# Mutations in an antibody Fv against an Escherichia helix-turn-helix protein

The target is a helix-turn-helix domain-containing protein from Escherichia, possibly a single domain of it.

Target sequence: LNLLSIHSESLIKKKLLLENTSFSKLLLDTRMAFAIKLLKQNRPLKQVSKSCGFSSISYFVCLFRQYYNCTPCEYVKHQLSSGK

Starting Fv, numbered sequentially along each chain: VH: DVQLQESGPSLVKPSQTLSLTCSVTGDSITYKYGSWIRKFPGNRLEYMGYVDDGGDTYYNPSLKSRISITRDTSKNQYYLDLNSVTTEDTATYYCANVQDLYWGQGTLVTVSA VL: DIVLTQSPATLSVTPGNSVSLSCRASQSVGNVLHWYQQKSHESPRLLIKFASMLDSGIPSRFSGSGSGTDFTLSINSVETEDFGMYFCQQDETDLHTFGGGTKLEIK

The two are predicted to dock like this:
Amino acid sequence: LNLLSIHSESLIKKKLLLENTSFSKLLLDTRMAFAIKLLKQNRPLKQVSKSCGFSSISYFVCLFRQYYNCTPCEYVKHQLSSGK
Amino acid sequence: DVQLQESGPSLVKPSQTLSLTCSVTGDSITYKYGSWIRKFPGNRLEYMGYVDDGGDTYYNPSLKSRISITRDTSKNQYYLDLNSVTTEDTATYYCANVQDLYWGQGTLVTVSA
Amino acid sequence: DIVLTQSPATLSVTPGNSVSLSCRASQSVGNVLHWYQQKSHESPRLLIKFASMLDSGIPSRFSGSGSGTDFTLSINSVETEDFGMYFCQQDETDLHTFGGGTKLEIK
Repeated sequence: LNLLSIHSESLIKKKLLLENTSFSKLLLDTRMAFAIKLLKQNRPLKQVSKSCGFSSISYFVCLFRQYYNCTPCEYVKHQLSSGK
Repeated sequence: DVQLQESGPSLVKPSQTLSLTCSVTGDSITYKYGSWIRKFPGNRLEYMGYVDDGGDTYYNPSLKSRISITRDTSKNQYYLDLNSVTTEDTATYYCANVQDLYWGQGTLVTVSA
Repeated sequence: DIVLTQSPATLSVTPGNSVSLSCRASQSVGNVLHWYQQKSHESPRLLIKFASMLDSGIPSRFSGSGSGTDFTLSINSVETEDFGMYFCQQDETDLHTFGGGTKLEIK
């Protein structure tokens, strides 16, 4: 039995622990996809944030930026400048 | 590169209206919330309120009968009006961006007869 | 109102030593808690956002931890430029609130 086989069982247990947090990732993915949908409908940012389940606008902007590498404001500006 | 700069009178008499302007450079305020915070002598900070990207406002309940926060997106500016000031309104006033947590340099306003 | 209580009010430290500053919220703010430094006659400088995210350009000797109601700002090996006031802020709610501050001063 090689060392990778033993670490594979330990890695499987660590992967299951990480997958217990995968609900948070799925929730984030869903919220961020919904945010884009609402931004494309030209909704005010306060309404977008609230509809996605965020009470803090700064936190929403932080997560959006981490997720998309741009702020919601930058996203909307880019949309308008591209003639969308 | 974003800068917020407060401007207005440094001395206001009791019972008058304190009016301040926040000029924003380096980014557009169209999709941003603008807010006002003040620091009293003794270093206590008080959040005064904000105006959101739709032009709607939230005011600190302790101030809501006296405060007005507005904006002009064409000038890229926020405004604070605080009515019926007293010496207890002496403070350094800051404007700030809510989403990105940027603060202006602050302007000291003294309320004195 | 969510009350933020900072302790200690004053912390005297010799440069080179490490310190921790406390901020406690009267109810949960999740991780929506920020730390600022303010030196005399300057505007507040953001250090840590969302409990533990170091802001751009802030030295790595600063760190933040905690969630919910109990938060800590740590400064590893304090330098002479670190003396000044430190504030926490929550913006989980529309009425943002601030702690009363901790003064970090030279011993």

The structures and binding effects described here all come from prediction, and none has been measured.

## Light p.Met53Asn

Light Met53, in CDR-L2, rests against the target's Cys62. All told, the p.Met53Asn variant is predicted to bind more weakly, and the starting design remains the parent. Asn53 makes no lasting contact, probably because a short, polar amide cannot replace methionine's hydrophobic reach. Heavy Asp52 also loses its salt bridge to target Lys46, and heavy Asp53 its hydrogen bond to that lysine's backbone.

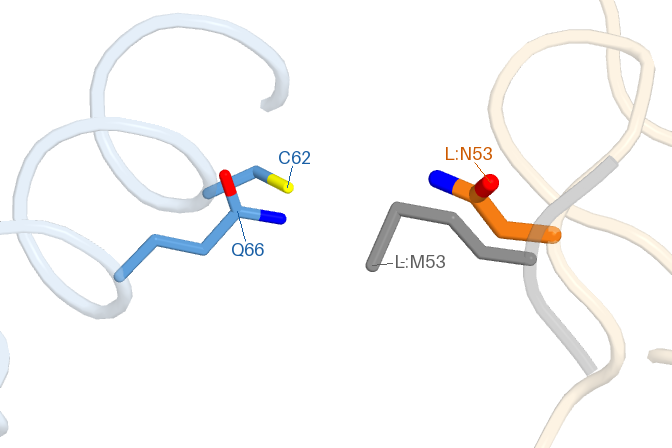
Light p.Met53Asn is shown near target Cys62 and Gln66, with the old side chain gray, the new one orange and target residues blue. The close-ups each come from a single predicted structure, whose polar contacts are dashed; the text follows the consensus of the predictions, so the two can differ.

## Heavy p.Asp27Glu + p.Tyr33Asp

In CDR-H1, Asp27 forms a salt bridge with target Lys77, while Tyr33 lies against target Lys46 and Ile57. If both mutations are engineered in, the target is expected to find the Fv a looser partner, so neither is kept. The complex cannot be modelled reliably. Trading a ring for a charge beside an isoleucine looks costly, but the longer acid at position 27 may contribute too.

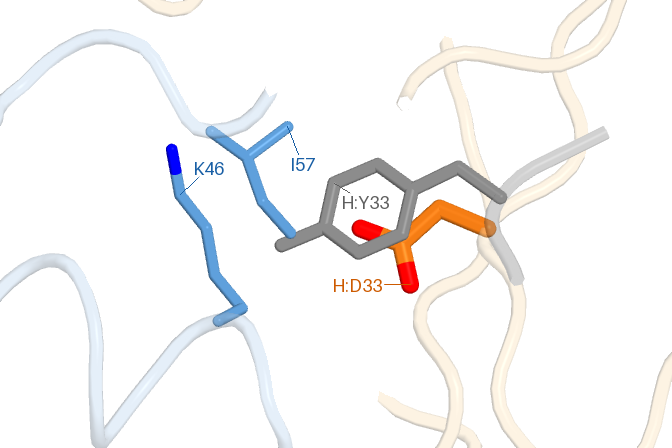
Heavy p.Tyr33Asp is shown with target Lys46 and Ile57.

## Light p.Phe50Tyr + p.Asp91Asn

Phe50 of CDR-L2 sits against target Ser58, Tyr59 and Cys62. Asp91 of CDR-L3 hydrogen-bonds to target Ser58 and makes a backbone hydrogen bond with Ser56. Carrying these mutations, the Fv is probably a far weaker binder than the parent, which stays. Its placement becomes uncertain. The added hydroxyl may crowd the site, or the neutral amide may accept serine's hydrogen bond less well.

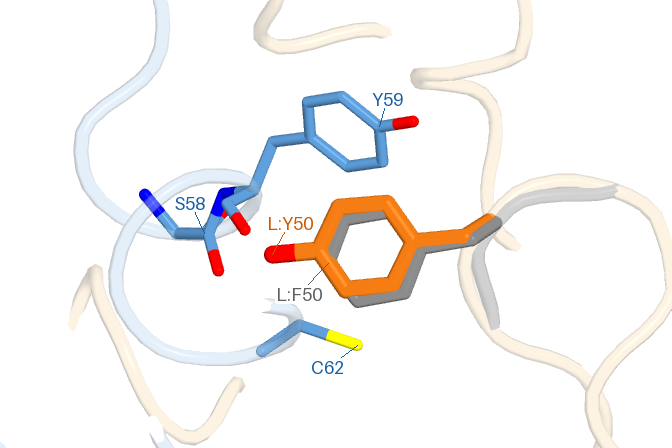
Light p.Phe50Tyr is laid onto the parent's pose beside target Ser58, Tyr59 and Cys62.

## Heavy p.Tyr31Leu + p.Gly54Asp

Tyr31 of CDR-H1 covers target Cys73 and Val76, whereas Gly54 of CDR-H2 has no consistent contact. With these mutations, affinity will probably increase, and this variant becomes the parent. Leu31 keeps the same hydrophobic partners, and Asp54 reaches target Pro44. Heavy Asp56 gains a salt bridge to target Lys46 as heavy Tyr50 loses its hydrogen bond to it. The added packing and charge pairing could explain the gain, though neither mutation can be credited alone.

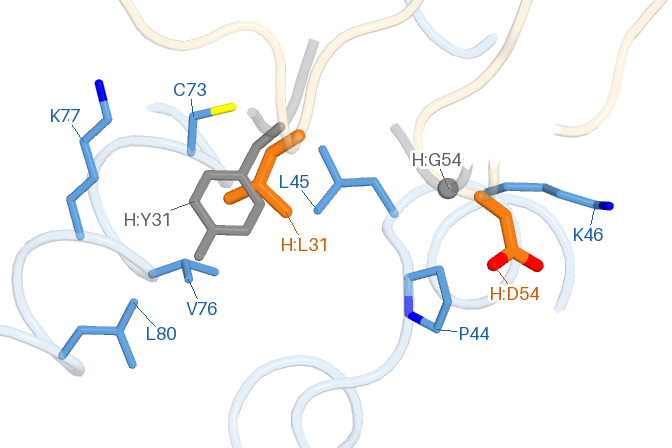
Heavy p.Tyr31Leu + p.Gly54Asp is shown with target Pro44, Lys46, Cys73, Val76 and their neighbors.

## Heavy p.Asp52Asn + p.Asp53Thr

In CDR-H2, Asp52 lies along target Lys46 and pairs with its charge. Asp53 contacts the target's Pro44–Leu45 stretch and hydrogen-bonds to the backbone of Leu45 and Lys46. Overall, the variant is predicted to bind far more weakly, and it is dropped. No dependable binding geometry emerges. Removing both carboxylates plausibly undermines the grip on the lysine and on the backbone at the start of its helix.

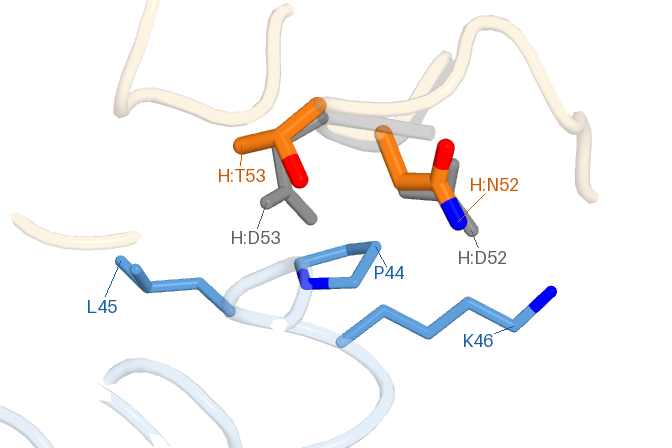
Heavy p.Asp52Asn + p.Asp53Thr is overlaid on the parent's pose with target Pro44, Leu45 and Lys46.

## Heavy p.Val98Ala + light p.Asp91Thr

Heavy Val98, in CDR-H3, touches target Ile57, and light Asp91 bonds to the flanking Ser56 and Ser58. With this pair built in, the target is expected to find a much looser partner, so the parent stands. The model settles on no clear arrangement. Alanine offers less hydrophobic surface and threonine lacks the carboxylate, so either could weaken the hold on this short segment.

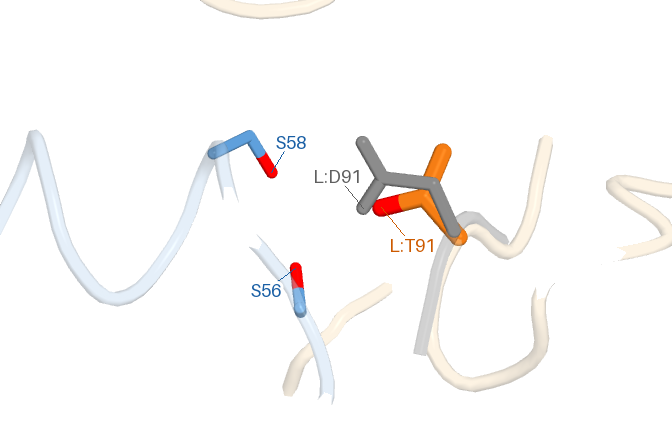
Light p.Asp91Thr is placed on the parent's pose near target Ser56 and Ser58.

## Heavy p.Leu31Val + p.Asp56Asn

Leu31 contacts target Cys73 and Val76, and Asp56 of CDR-H2 is salt-bridged to target Lys46. Carrying both mutations, the Fv is probably a far weaker binder, and neither goes forward. Its contacts cannot be read with confidence. Valine may be too short for a patch that tyrosine and leucine both reach, while asparagine gives up the charge pair.

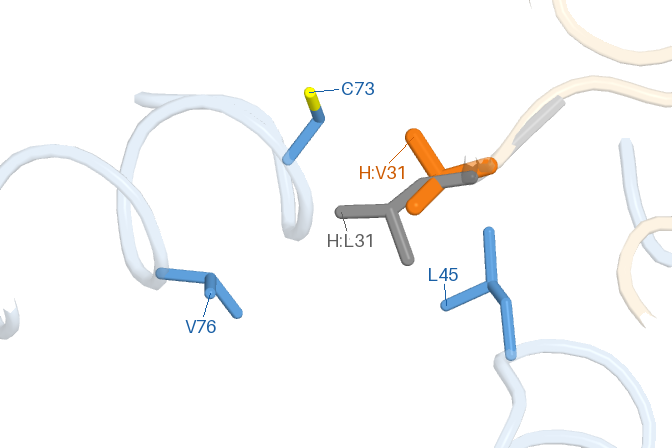
Heavy p.Leu31Val is shown with target Leu45, Cys73 and Val76.

## Heavy p.Gln99Arg

Gln99 of CDR-H3 nestles against target Ile57 and Val61. With arginine here, affinity will probably fall sharply, so glutamine stays. The predicted docking is unreliable. A longer, charged side chain is likely hard to accommodate against these aliphatic residues.

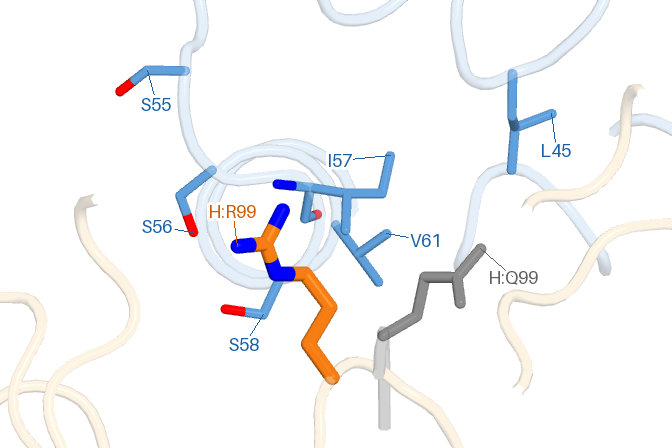
Heavy p.Gln99Arg is overlaid on the parent's pose among target residues including Ile57, Ser58 and Val61.

## Light p.His34Glu

His34 of CDR-L1 only grazes target Ser58. All told, the p.His34Glu variant is predicted to bind far more weakly and is set aside. It yields no trustworthy complex, and so faint a contact does not explain the loss. An acid near light Asp91 might disturb the binding site itself.

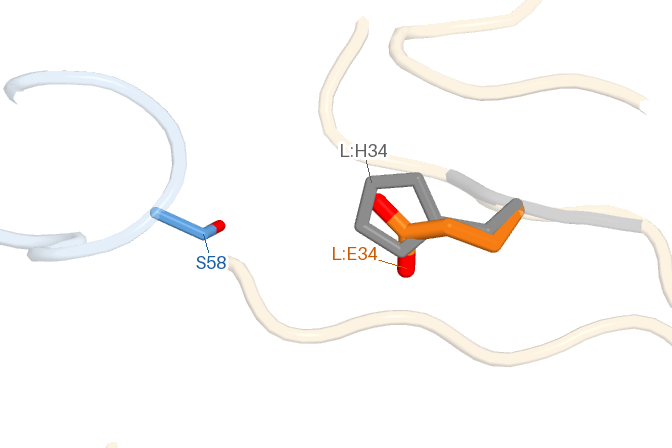
Light p.His34Glu is laid onto the parent's pose beside target Ser58.

## Heavy p.Asp53Ile + light p.Glu92Ser

Heavy Asp53 bonds to the backbone of target Leu45 and Lys46. Light Glu92, in CDR-L3, hydrogen-bonds to target Ser55, including through backbone. If these mutations are introduced, the target should find the Fv a far looser partner, and the parent is retained. The binding mode is left unresolved. Isoleucine's side chain cannot accept hydrogen bonds, and serine may fall short of its partner; the effects cannot be separated.

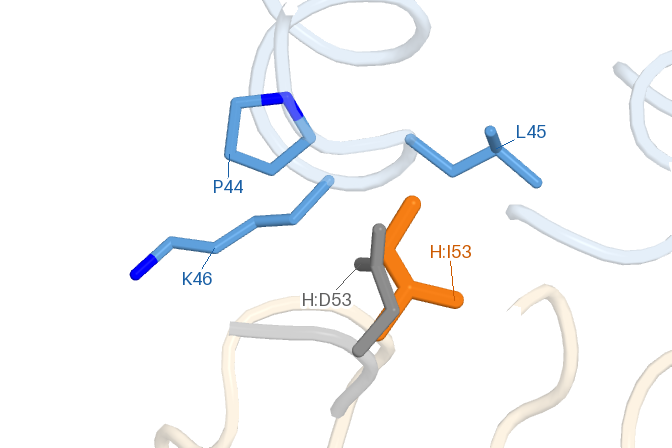
Heavy p.Asp53Ile is placed on the parent's pose with target Pro44, Leu45 and Lys46.

## Light p.Phe50Trp

Here the phenyl ring against target Ser58, Tyr59 and Cys62 becomes an indole. Carrying p.Phe50Trp, the Fv is probably a much weaker binder, so phenylalanine stays. Trp50 touches the same residues, and light Val32 and Asp91 even pick up contacts with target Ser56, but heavy Asp56 loses its salt bridge to target Lys46. The larger ring may shift the whole Fv, although the contacts only partly account for so large a drop.

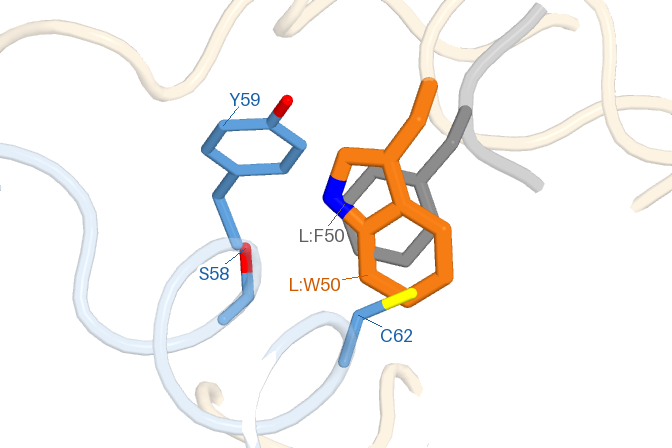
Light p.Phe50Trp is shown with target Ser58, Tyr59 and Cys62.

## Heavy p.Gln99Trp + light p.Met53Ser

Heavy Gln99 meets target Ile57 and Val61, and light Met53 meets the neighboring Cys62. With this pair, affinity will probably decrease steeply, and the parent is unchanged. No convincing complex is modelled. Both mutations echo earlier losses: tryptophan, like arginine, may be too large at heavy 99, and serine, like asparagine, too short and polar at light 53.

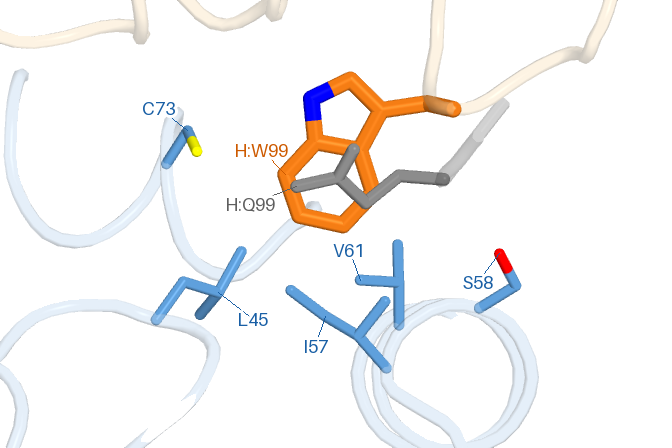
Heavy p.Gln99Trp is shown among target residues including Leu45, Ile57 and Val61.

## Heavy p.Lys32Glu + light p.Asn31Val

Heavy Lys32, in CDR-H1, leans on target Cys73, and light Asn31, in CDR-L1, on target Tyr59. Taken together, the mutations are predicted to strengthen binding, and this variant becomes the parent. Glu32 now just brushes Cys73, Val31 stays against Tyr59, and light Val32 gains packing with target Ser56. Valine may suit the aromatic face better, and the charge reversal may suit a lysine-bearing target surface, but neither is tested alone.

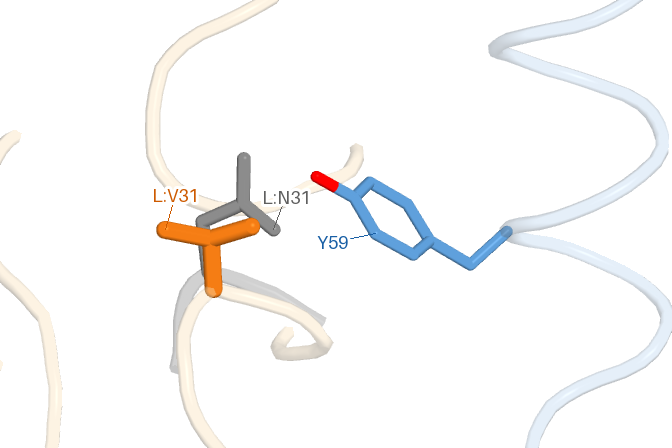
Light p.Asn31Val is shown against target Tyr59.

## Heavy p.Asp52Gly + light p.Phe50Leu

Heavy Asp52 pairs with target Lys46, while light Phe50 covers target Ser58, Tyr59 and Cys62. If both are replaced, the target is expected to find a far looser partner, so both are retained. The Fv's position becomes doubtful. Glycine removes the carboxylate and leucine the flat ring, probably weakening separate parts of the interface at once.

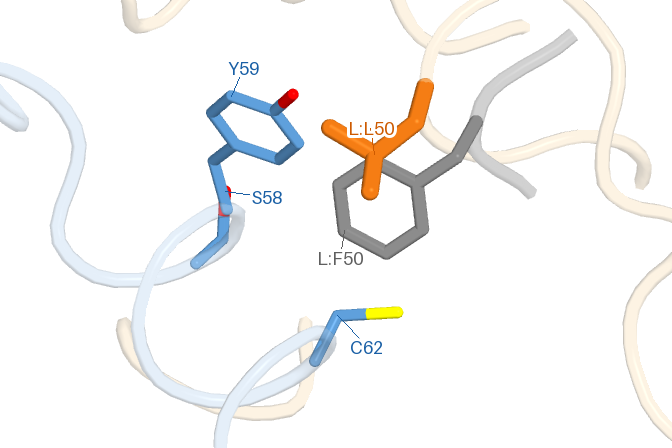
Light p.Phe50Leu is shown with target Ser58, Tyr59 and Cys62.

## Heavy p.Ser28Trp + p.Asp100Val

Ser28 of CDR-H1 makes only glancing contact with target Lys77, as does Asp100 of CDR-H3 with target Val61. Carrying these mutations, the Fv is probably far weaker than the parent, and they are discarded. The model gives no secure placement, and the old contacts say little about why. Tryptophan might clash, or the aspartate might matter for its charge or for loop shape.

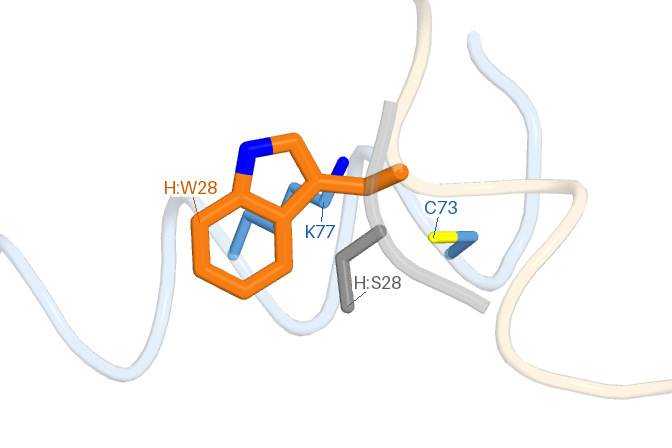
Heavy p.Ser28Trp is overlaid on the parent's pose near target Cys73 and Lys77.

## Light p.Glu92Gln

Glu92 hydrogen-bonds to Ser55 in a target loop. With glutamine in its place, affinity will probably stay about the same, and the parent keeps glutamate. Gln92 preserves the same bonding, backbone included, which suggests that the charge is dispensable here.

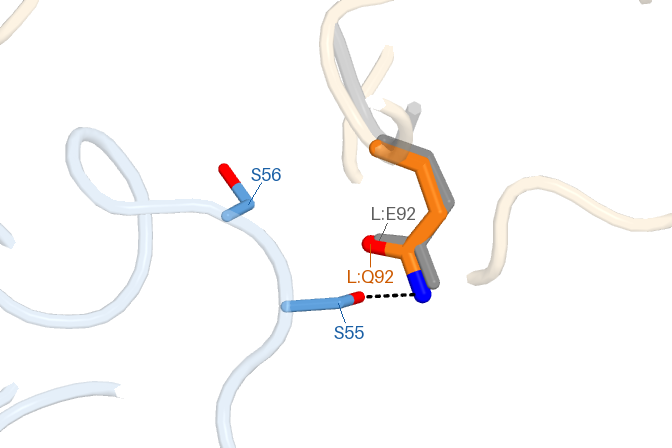
Light p.Glu92Gln is shown with target Ser55 and Ser56.

## Heavy p.Tyr33Trp

Tyr33 lies against target Lys46 and Ile57. All told, the p.Tyr33Trp variant is predicted to bind more strongly, and it becomes the parent. Trp33 keeps the same partners, and its broader ring probably covers the isoleucine and the lysine's aliphatic stem more fully. That reading also fits the weaker prediction for the variant containing aspartate here.

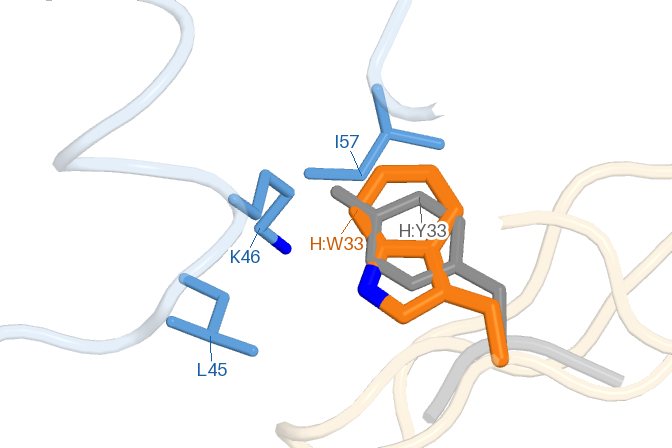
Heavy p.Tyr33Trp is shown with target Leu45, Lys46 and Ile57.

## The final design

The best design carries heavy p.Tyr31Leu + p.Lys32Glu + p.Tyr33Trp + p.Gly54Asp and light p.Asn31Val. Its interface is confidently modelled, and it is predicted to bind far better than the starting Fv.

Final sequence: VH: DVQLQESGPSLVKPSQTLSLTCSVTGDSITLEWGSWIRKFPGNRLEYMGYVDDDGDTYYNPSLKSRISITRDTSKNQYYLDLNSVTTEDTATYYCANVQDLYWGQGTLVTVSA VL: DIVLTQSPATLSVTPGNSVSLSCRASQSVGVVLHWYQQKSHESPRLLIKFASMLDSGIPSRFSGSGSGTDFTLSINSVETEDFGMYFCQQDETDLHTFGGGTKLEIK

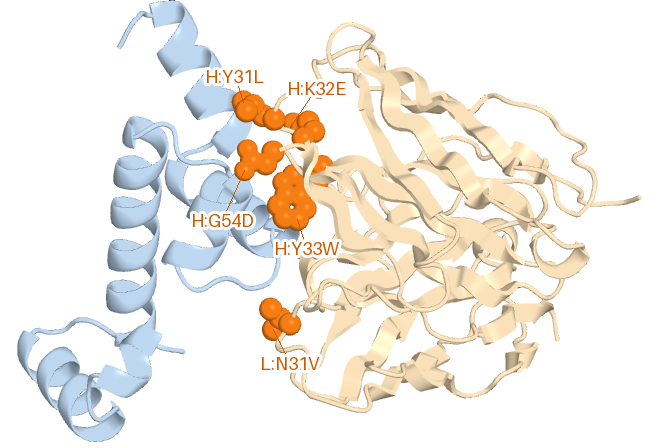
The final complex shows the target in pale blue, the Fv in pale orange and side chains that differ from the start as orange spheres.

## What this target wants

The predictions favor an acidic CDR-H2 around target Lys46: heavy Asp52 and Asp56 for salt bridges, Asp53 for backbone hydrogen bonds, and Asp54 against Pro44. In the final model, heavy Asp27 and Asp100 also pair with target Lys77 and Arg65. Light Lys49, in the framework, sits near Arg65, a possible repulsion that remains untested.

Elsewhere they favor closely fitted packing. Target Lys46 and Ile57 suit a large aromatic at heavy 33, with heavy Val98 and Gln99 completing the cover of Ile57. Heavy Leu31 serves target Cys73 and Val76, while light Val31, Val32, Phe50 and Met53 cover the surface around target Tyr59 and Cys62. Light Asp91 and either glutamate or glutamine at light 92 supply hydrogen bonds to the target's serines.

Single mutations argue against arginine at heavy 99, tryptophan at light 50, asparagine at light 53 and glutamate at light 34. Removing the aspartates at heavy 52, 53 or 56 or light 91 also looks unfavorable, though that evidence comes only from paired mutations.